# A minibinder against a Chryseobacterium sigma-70 region 2 protein

The binder covered a methionine-rich helical surface and a neighbouring phenylalanine-proline loop on an RNA polymerase sigma-70 region 2 domain-containing protein from Chryseobacterium. All structures and binding outcomes here were computed, with no experiments behind them.

Target sequence: MKTNSIRKYSDNELHLLIQKKNKTAFTLLYEYYGSMIYGLAMHALKSKELADEIVELTFIKVWDSIHLFKLQKKTFCMWLVGLFIATAQDYLESKNIEFVFKNSGFPSFTFEIIGEKAC

Starting 90-residue binder: MSFEELFDATFNAFNEGDIEKAAELLVELMIKMEEEGRDPSAFVHFGGNEELDKEMVKLVEKAKREGFKELKEELKKLAKRQFEERRKRQ

Folding the sequences together gives this model.
Amino acid sequence: MKTNSIRKYSDNELHLLIQKKNKTAFTLLYEYYGSMIYGLAMHALKSKELADEIVELTFIKVWDSIHLFKLQKKTFCMWLVGLFIATAQDYLESKNIEFVFKNSGFPSFTFEIIGEKAC
Amino acid sequence: MSFEELFDATFNAFNEGDIEKAAELLVELMIKMEEEGRDPSAFVHFGGNEELDKEMVKLVEKAKREGFKELKEELKKLAKRQFEERRKRQ
Repeated sequence: MKTNSIRKYSDNELHLLIQKKNKTAFTLLYEYYGSMIYGLAMHALKSKELADEIVELTFIKVWDSIHLFKLQKKTFCMWLVGLFIATAQDYLESKNIEFVFKNSGFPSFTFEIIGEKAC
Repeated sequence: MSFEELFDATFNAFNEGDIEKAAELLVELMIKMEEEGRDPSAFVHFGGNEELDKEMVKLVEKAKREGFKELKEELKKLAKRQFEERRKRQ
């Protein structure tokens, strides 16, 4: 029987599989949530180049950060959005890009790019 | 339903392959943002197809002038096309 080809894992199932380093679960994570994070990234950053890079980094960070996920505090989706925000801040800082983070409440947040800091 | 619950439901429907429901819920998110005085432009790039996303930008700008409820079916149709295109690339 074909029961899993398009079947969604619950957030709890996906989170547990990622904790166990299941490669299939990681691929599904990107398939399930990639468009969501990309849409938020494009709105927040106004730059396809930055959005593409930061989205990739966000999903890479899931491996290192999944042990911090607390289901009783946040849904997995909202935790992943928080991971994106942190990743974006770290990335822009690492590139010496000056920005203002504006957050008027989920999902309305932006990184307003001011410029690059020269040293 | 909170923003967080509606947001989760939208992408859960997409992940389950229910594109019609996902599109409906995305438009409900836009309506809820409008009702709270926020900018629904956060939701125009979920398809990842440049041409369709540009169409959604234009339609959202029209909806800001005419009302999201008034354009609900147009928004739903375009959101459905965005999600269908995203699914094809997987």

Each variant was built on the current lead, initially this starting design, and compared with it.

## Helix 1, the central loop and the tail

The first variant put leucine in place of Glu4, glutamine in place of Asp8 and tyrosine in place of Phe14, all in helix 1. Glu4 had rested on target Met78, Asp8 had hydrogen-bonded to target Thr75, and Phe14 had only grazed the surface. The predicted interaction lost much of its strength. No reliable pose emerged to show which substitution was responsible.

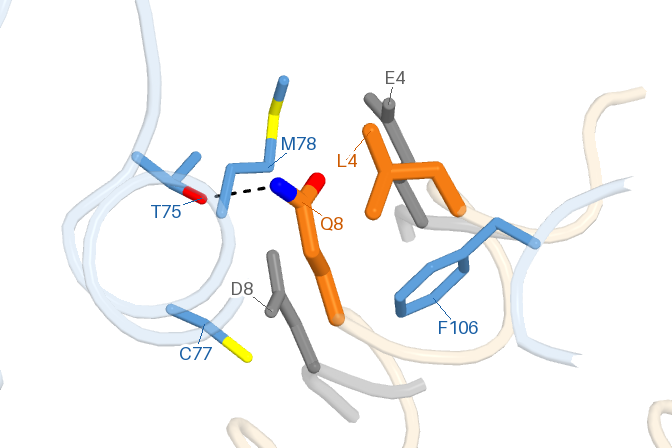
Leucine for Glu4 and glutamine for Asp8 (old gray, new orange), near target Thr75 and Met78 (blue). Throughout, dashed lines are the polar contacts of just the one model drawn; some don't hold up in repeat predictions, and the text doesn't count them.

In the central loop, aspartate replaced Ala42 and leucine replaced His45, which had touched target His43 and Met42 respectively. The modelled complex appeared less stable than the current lead's, with a placement too uncertain to explain why.

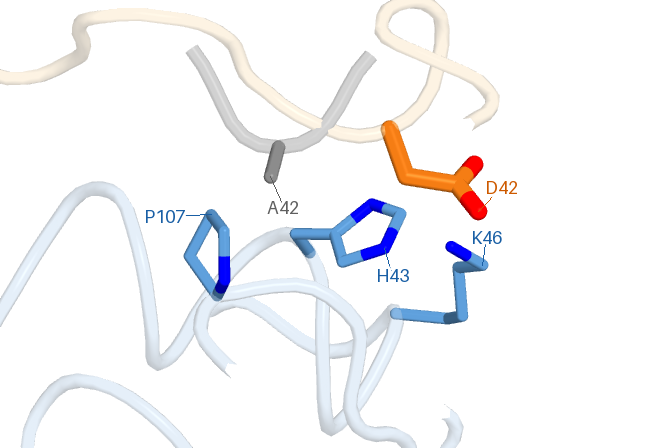
Aspartate for Ala42, overlaid on the earlier pose near target His43.

Next came glutamine in place of Arg38 and glycine in place of His45. Arg38 had hydrogen-bonded to the backbone of target Gly105 and Phe106, while His45 had covered target Met42. The computed verdict was greatly reduced binding. There was no dependable pose, but shortening both side chains plausibly loosened the loop's hold.

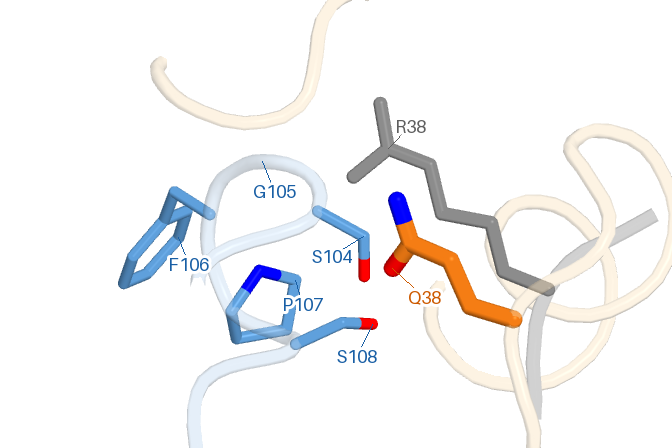
Glutamine for Arg38, overlaid on the earlier pose near target Gly105 and Phe106.

Tryptophan replaced Phe14, which had brushed target Tyr32, and tyrosine replaced the terminal Gln90, which had lain against target Glu31. With these installed, the design was predicted to be an inferior binder. Its uncertain docking left the cause open.

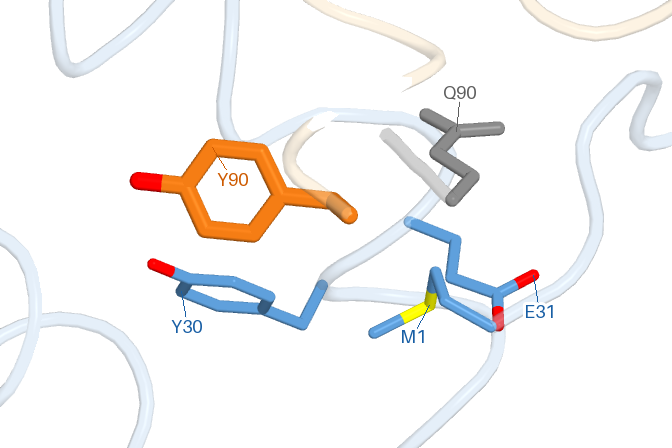
Tyrosine for Gln90, near target Tyr30 and Glu31.

Aspartate in place of Ala42, against target His43, was also tried alone. The predicted interaction weakened sharply, without a settled pose. This spot probably suited a methyl group better than a carboxylate, which is costly to remove from water.

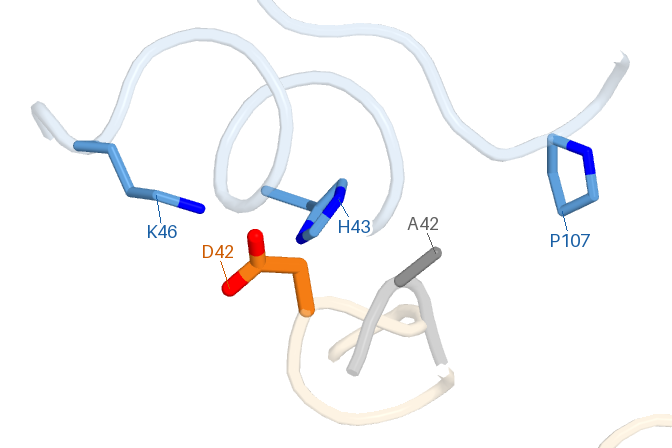
Aspartate for Ala42, overlaid on the earlier pose near target His43 and Pro107.

## The rim and the helical face

Methionine replaced Glu16, a helix 1 residue that had skimmed target Ile6 and Lys8. The modelled complex appeared about as stable as before, and the substitution was not kept. Met16 leaned on target Arg7, while binder Arg38 lost its bond to target Gly105, perhaps an even trade.

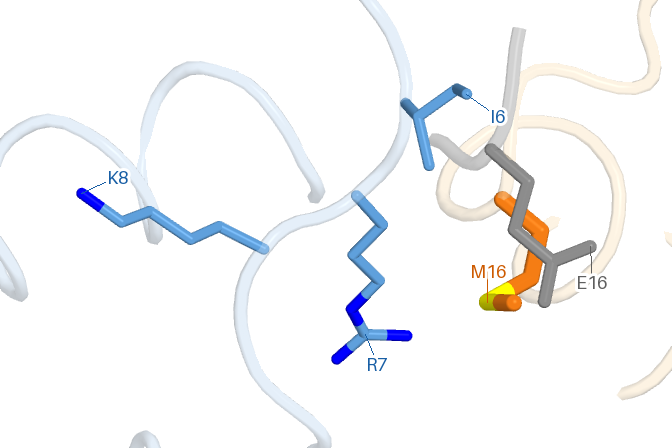
Methionine for Glu16, near target Ile6, Arg7 and Lys8.

Isoleucine in place of the peripheral Glu16 came with histidine in place of Met33 (helix 2) and arginine in place of Ala42. The latter two had contacted target Pro107 and His43 respectively. The computed verdict was much poorer binding, with no trustworthy pose. Putting polar groups at two nonpolar contacts may have contributed.

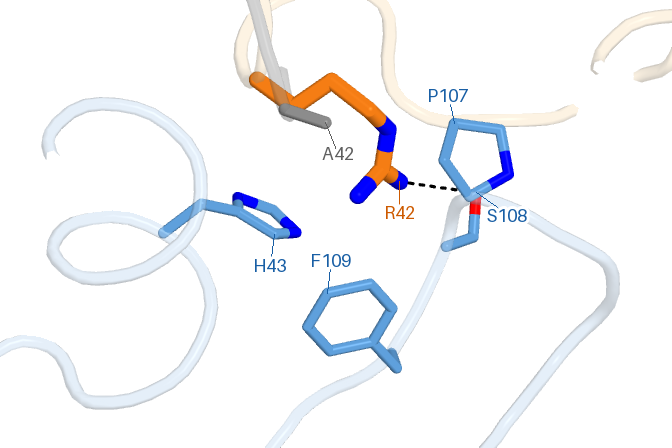
Arginine for Ala42, near target His43, Pro107 and Ser108.

Leucine alone replaced Asp8, the hydrogen-bond partner of target Thr75. This was predicted to be a far inferior binder and could not be placed reliably. Leucine's side chain cannot accept a hydrogen bond; glutamine, tried earlier in combination, can, but may have been too long.

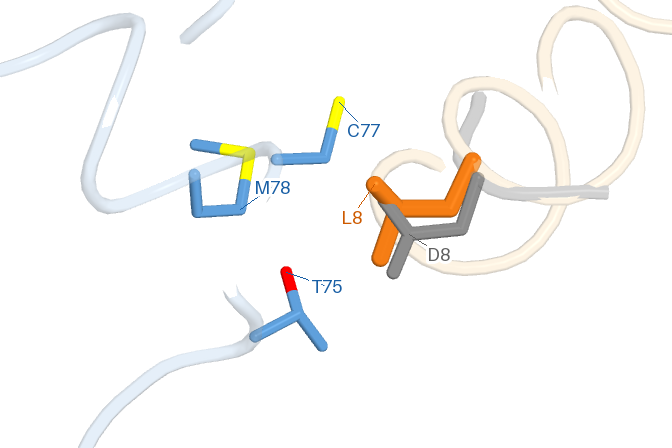
Leucine for Asp8, overlaid on the earlier pose near target Thr75.

## Around target Ser35 and Met36

One variant put tryptophan in place of Phe11 (helix 1), lysine in place of Ser41 (loop) and tyrosine in place of Arg86 (helix 4). Phe11 had sat on target Met36, Ser41 had grazed target His43, and Arg86 had covered target Gly34 and Ser35. The predicted interaction gained strength, making this the current lead.

Trp11 kept the methionine contact and hydrogen-bonded to target Ser35, which a phenyl ring cannot do. Tyr86 bonded to the target backbone at Tyr30 and Ser35, while Lys41 stayed marginal. The aromatic pair seemed the likelier contributors, though neither was isolated.

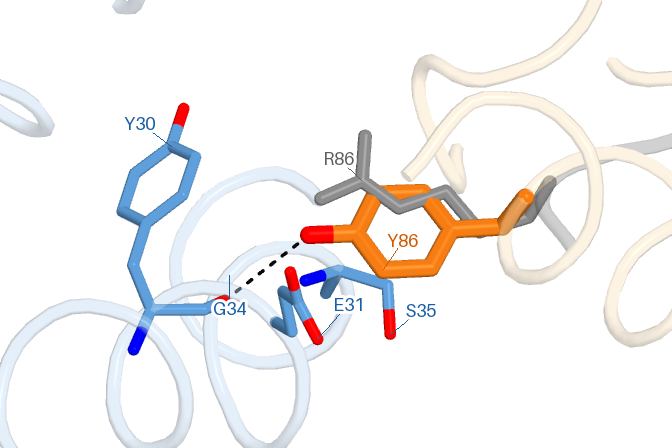
Tyrosine for Arg86, near target Tyr30, Gly34 and Ser35.

Serine then returned in place of the marginal Lys41, and glutamate replaced Tyr86 with its bonds to the target backbone. The modelled complex appeared more stable, and this became the current lead.

Glu86 rested on target Ser35 and Ser41 remained peripheral. Binder Asn15 gained a backbone-to-backbone bond with target Arg7, but binder Asp8 and Trp11 lost their hydrogen bonds. These contacts did not clearly explain the gain.

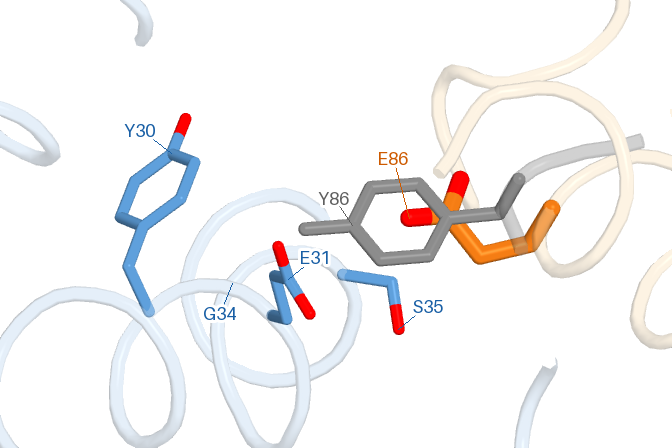
Glutamate for Tyr86, near target Gly34 and Ser35.

Phenylalanine went back in place of Trp11 and arginine in place of Glu86, with glutamate in place of the loop's Gly47. Trp11 had touched target Tyr33 and Met36, Glu86 target Ser35, and Gly47, faintly, target Tyr38. The computed verdict was greatly reduced binding. Phe11 reached only the methionine, and Glu47 met target Tyr38 but approached target Asp52. Both the smaller ring and charge repulsion could have mattered.

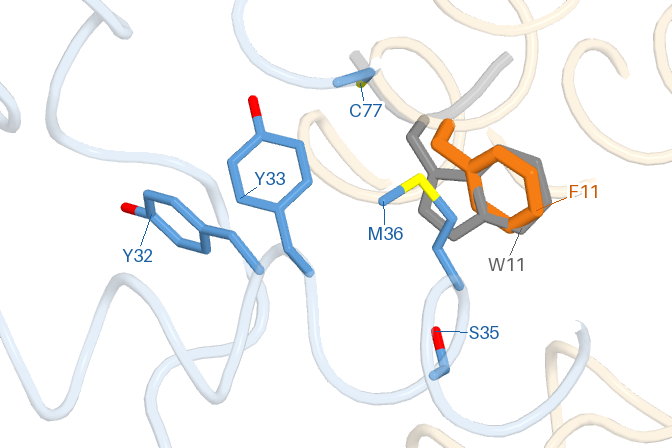
Phenylalanine for Trp11, near target Tyr33 and Met36.

## The central loop and helix 3

Glutamate replaced Arg38, leucine replaced His45 and glutamate replaced Asp53. Arg38 had bonded to the backbone of target Phe106, His45 had lain across target Tyr38 and Met42, and Asp53 in helix 3 had skirted that tyrosine. The prediction was a far inferior binder. Glu38 bonded to target Ser108 instead, Leu45 hardly reached the target, and Glu53 made no lasting contact. The loop had probably lost its footholds.

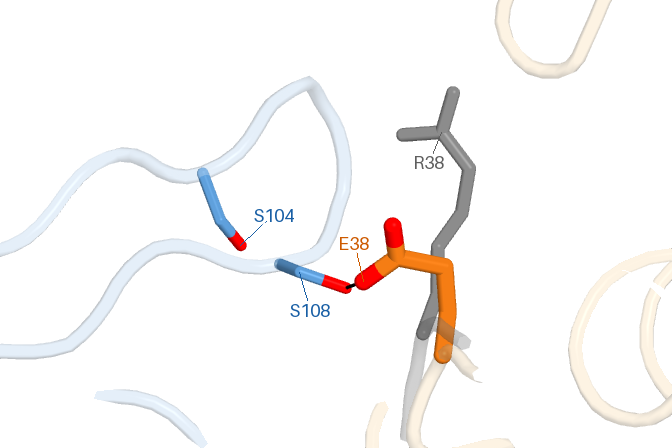
Glutamate for Arg38, with the old binder overlaid on the new pose, near target Ser104 and Ser108.

Tyrosine replaced Phe46 and asparagine replaced Asp53, both previously in light contact with target Tyr38. The predicted interaction lost a great deal of strength. Tyr46 settled on target Ser35 and Met36, Asn53 held no contact, and binder Trp11 and His45 lost their target tyrosine partners. The added hydroxyl may have shifted the fit.

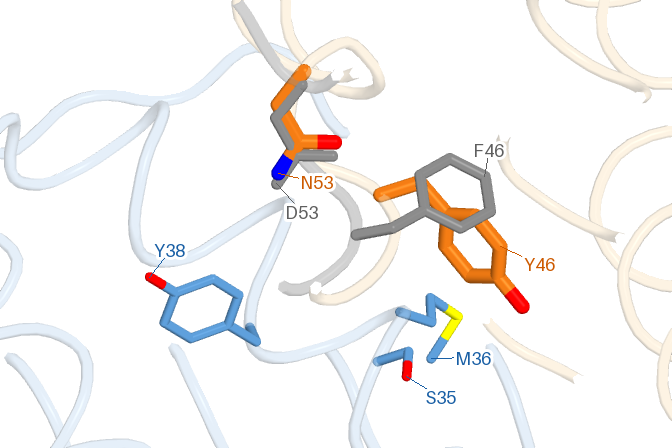
Tyrosine for Phe46 and asparagine for Asp53, near target Ser35, Met36 and Tyr38.

## The ends of helix 1

Tyrosine replaced Phe3, glutamine replaced Asn15 and aspartate replaced Glu50 (helix 3). Phe3 had touched target Phe106 and Pro107, Asn15 target Arg7 and Tyr32, and Glu50, slightly, target Lys48. The modelled complex appeared much less stable. Tyr3 and Asp50 made no steady contact, while Gln15 met target Lys8 and Tyr32 without the backbone bond to target Arg7. Both ends of helix 1 may have loosened.

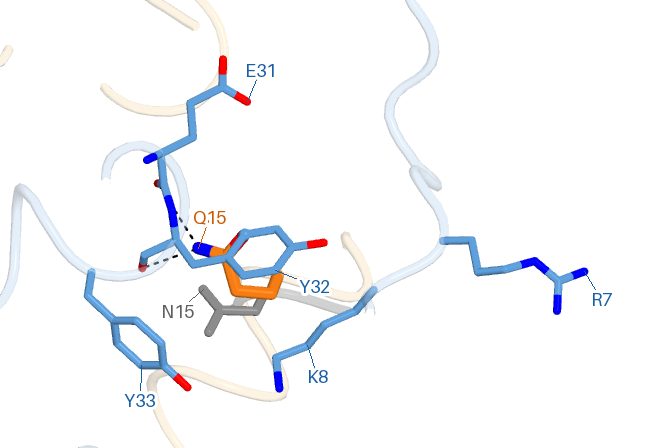
Glutamine for Asn15, near target Arg7, Lys8 and Tyr32.

Another variant put leucine in place of Glu4, aspartate in place of Asn15 and asparagine in place of Glu50, beside target Met78, Arg7 and Lys48 respectively. The computed verdict was severely reduced binding, with no credible pose to separate the effects.

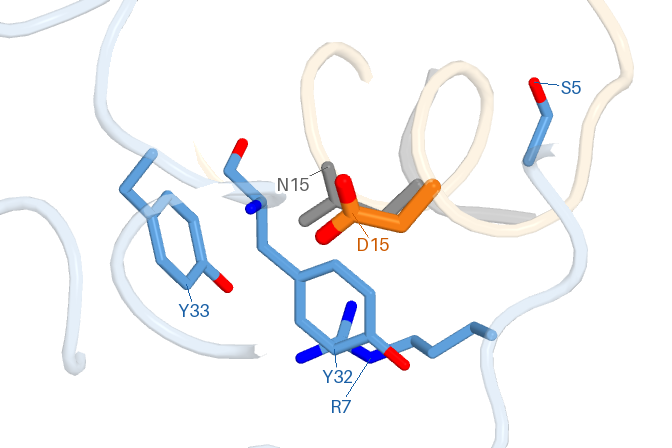
Aspartate for Asn15, overlaid on the earlier pose near target Arg7 and Tyr32.

## Beside target Pro107 and Ser108

Glutamine replaced the loop's Asp39, whose backbone had bonded to target Ser108. With it installed, the design was predicted to be far inferior. That bond survived, but binder Phe7 lost contact with target Met78 and binder Ala42 with target Ser108. Other contacts formed, so the cause was unclear; aspartate may have helped shape the loop.

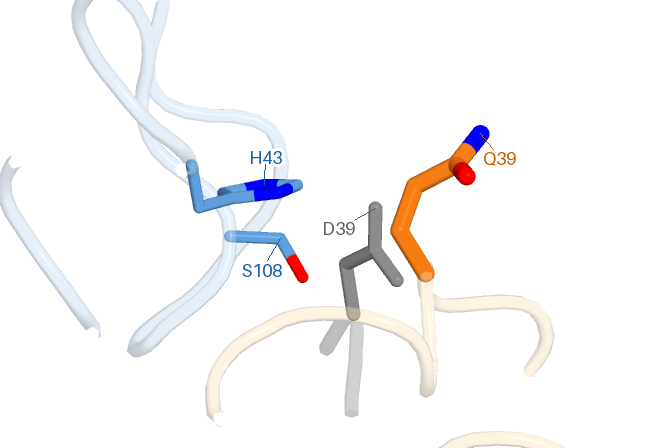
Glutamine for Asp39, near target His43 and Ser108.

Leucine replaced the loop's Phe43, which had pressed against target Leu40 and Pro107. The predicted interaction gained strength, and this became the current lead. Leu43 only brushed the proline, but binder Phe7 reached target Leu40, binder Glu4 met target Phe106, and binder Asp8 regained its bond to target Thr75. Although binder Phe3 lost its contacts, the smaller side chain may have let helix 1 seat better.

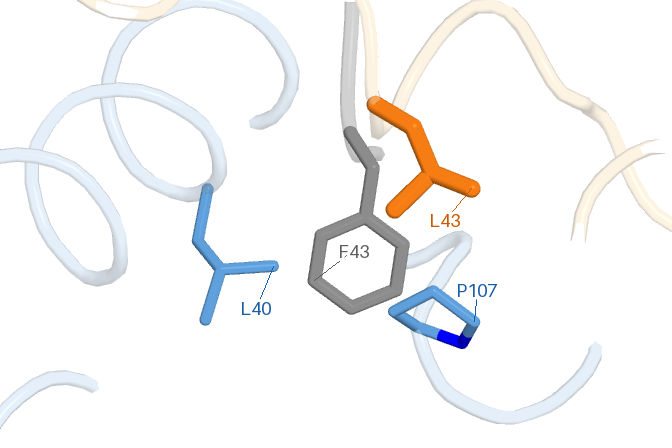
Leucine for Phe43, near target Leu40 and Pro107.

## The whole interface

The best design carried Trp11, Leu43 and Glu86, and was predicted to bind far better than the start.

Final sequence: MSFEELFDATWNAFNEGDIEKAAELLVELMIKMEEEGRDPSALVHFGGNEELDKEMVKLVEKAKREGFKELKEELKKLAKRQFEEERKRQ

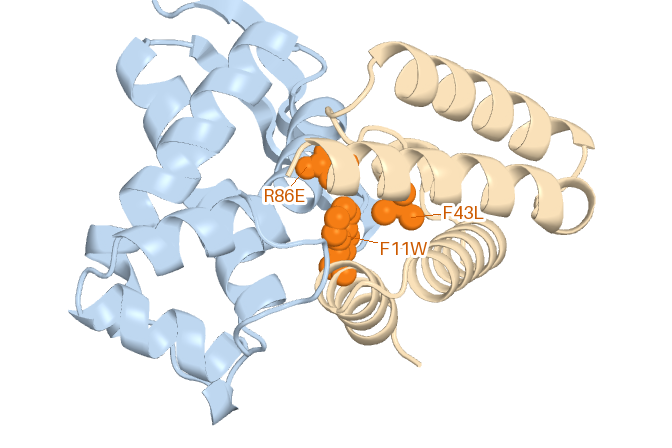
The final complex, target pale blue and binder pale orange, with side chains that differ from the start as orange spheres.

The predictions favored an aromatic centre on helix 1, with binder Phe7 and Trp11 over target Met36. Short polar residues flanked it: binder Asp8 at target Thr75 and binder Asn15 at target Arg7. On helix 4, they favored Glu86 against target Ser35, though it was only tried in combination.

In the binder's loop, they favored Arg38 reaching the target backbone, aspartate at 39, a small Ala42, leucine over phenylalanine at 43, and His45 across target Tyr38 and Met42. They argued most directly against leucine at 8, glutamine at 39 and aspartate at 42, and more tentatively against tyrosine at 46 or an acid near target Asp52.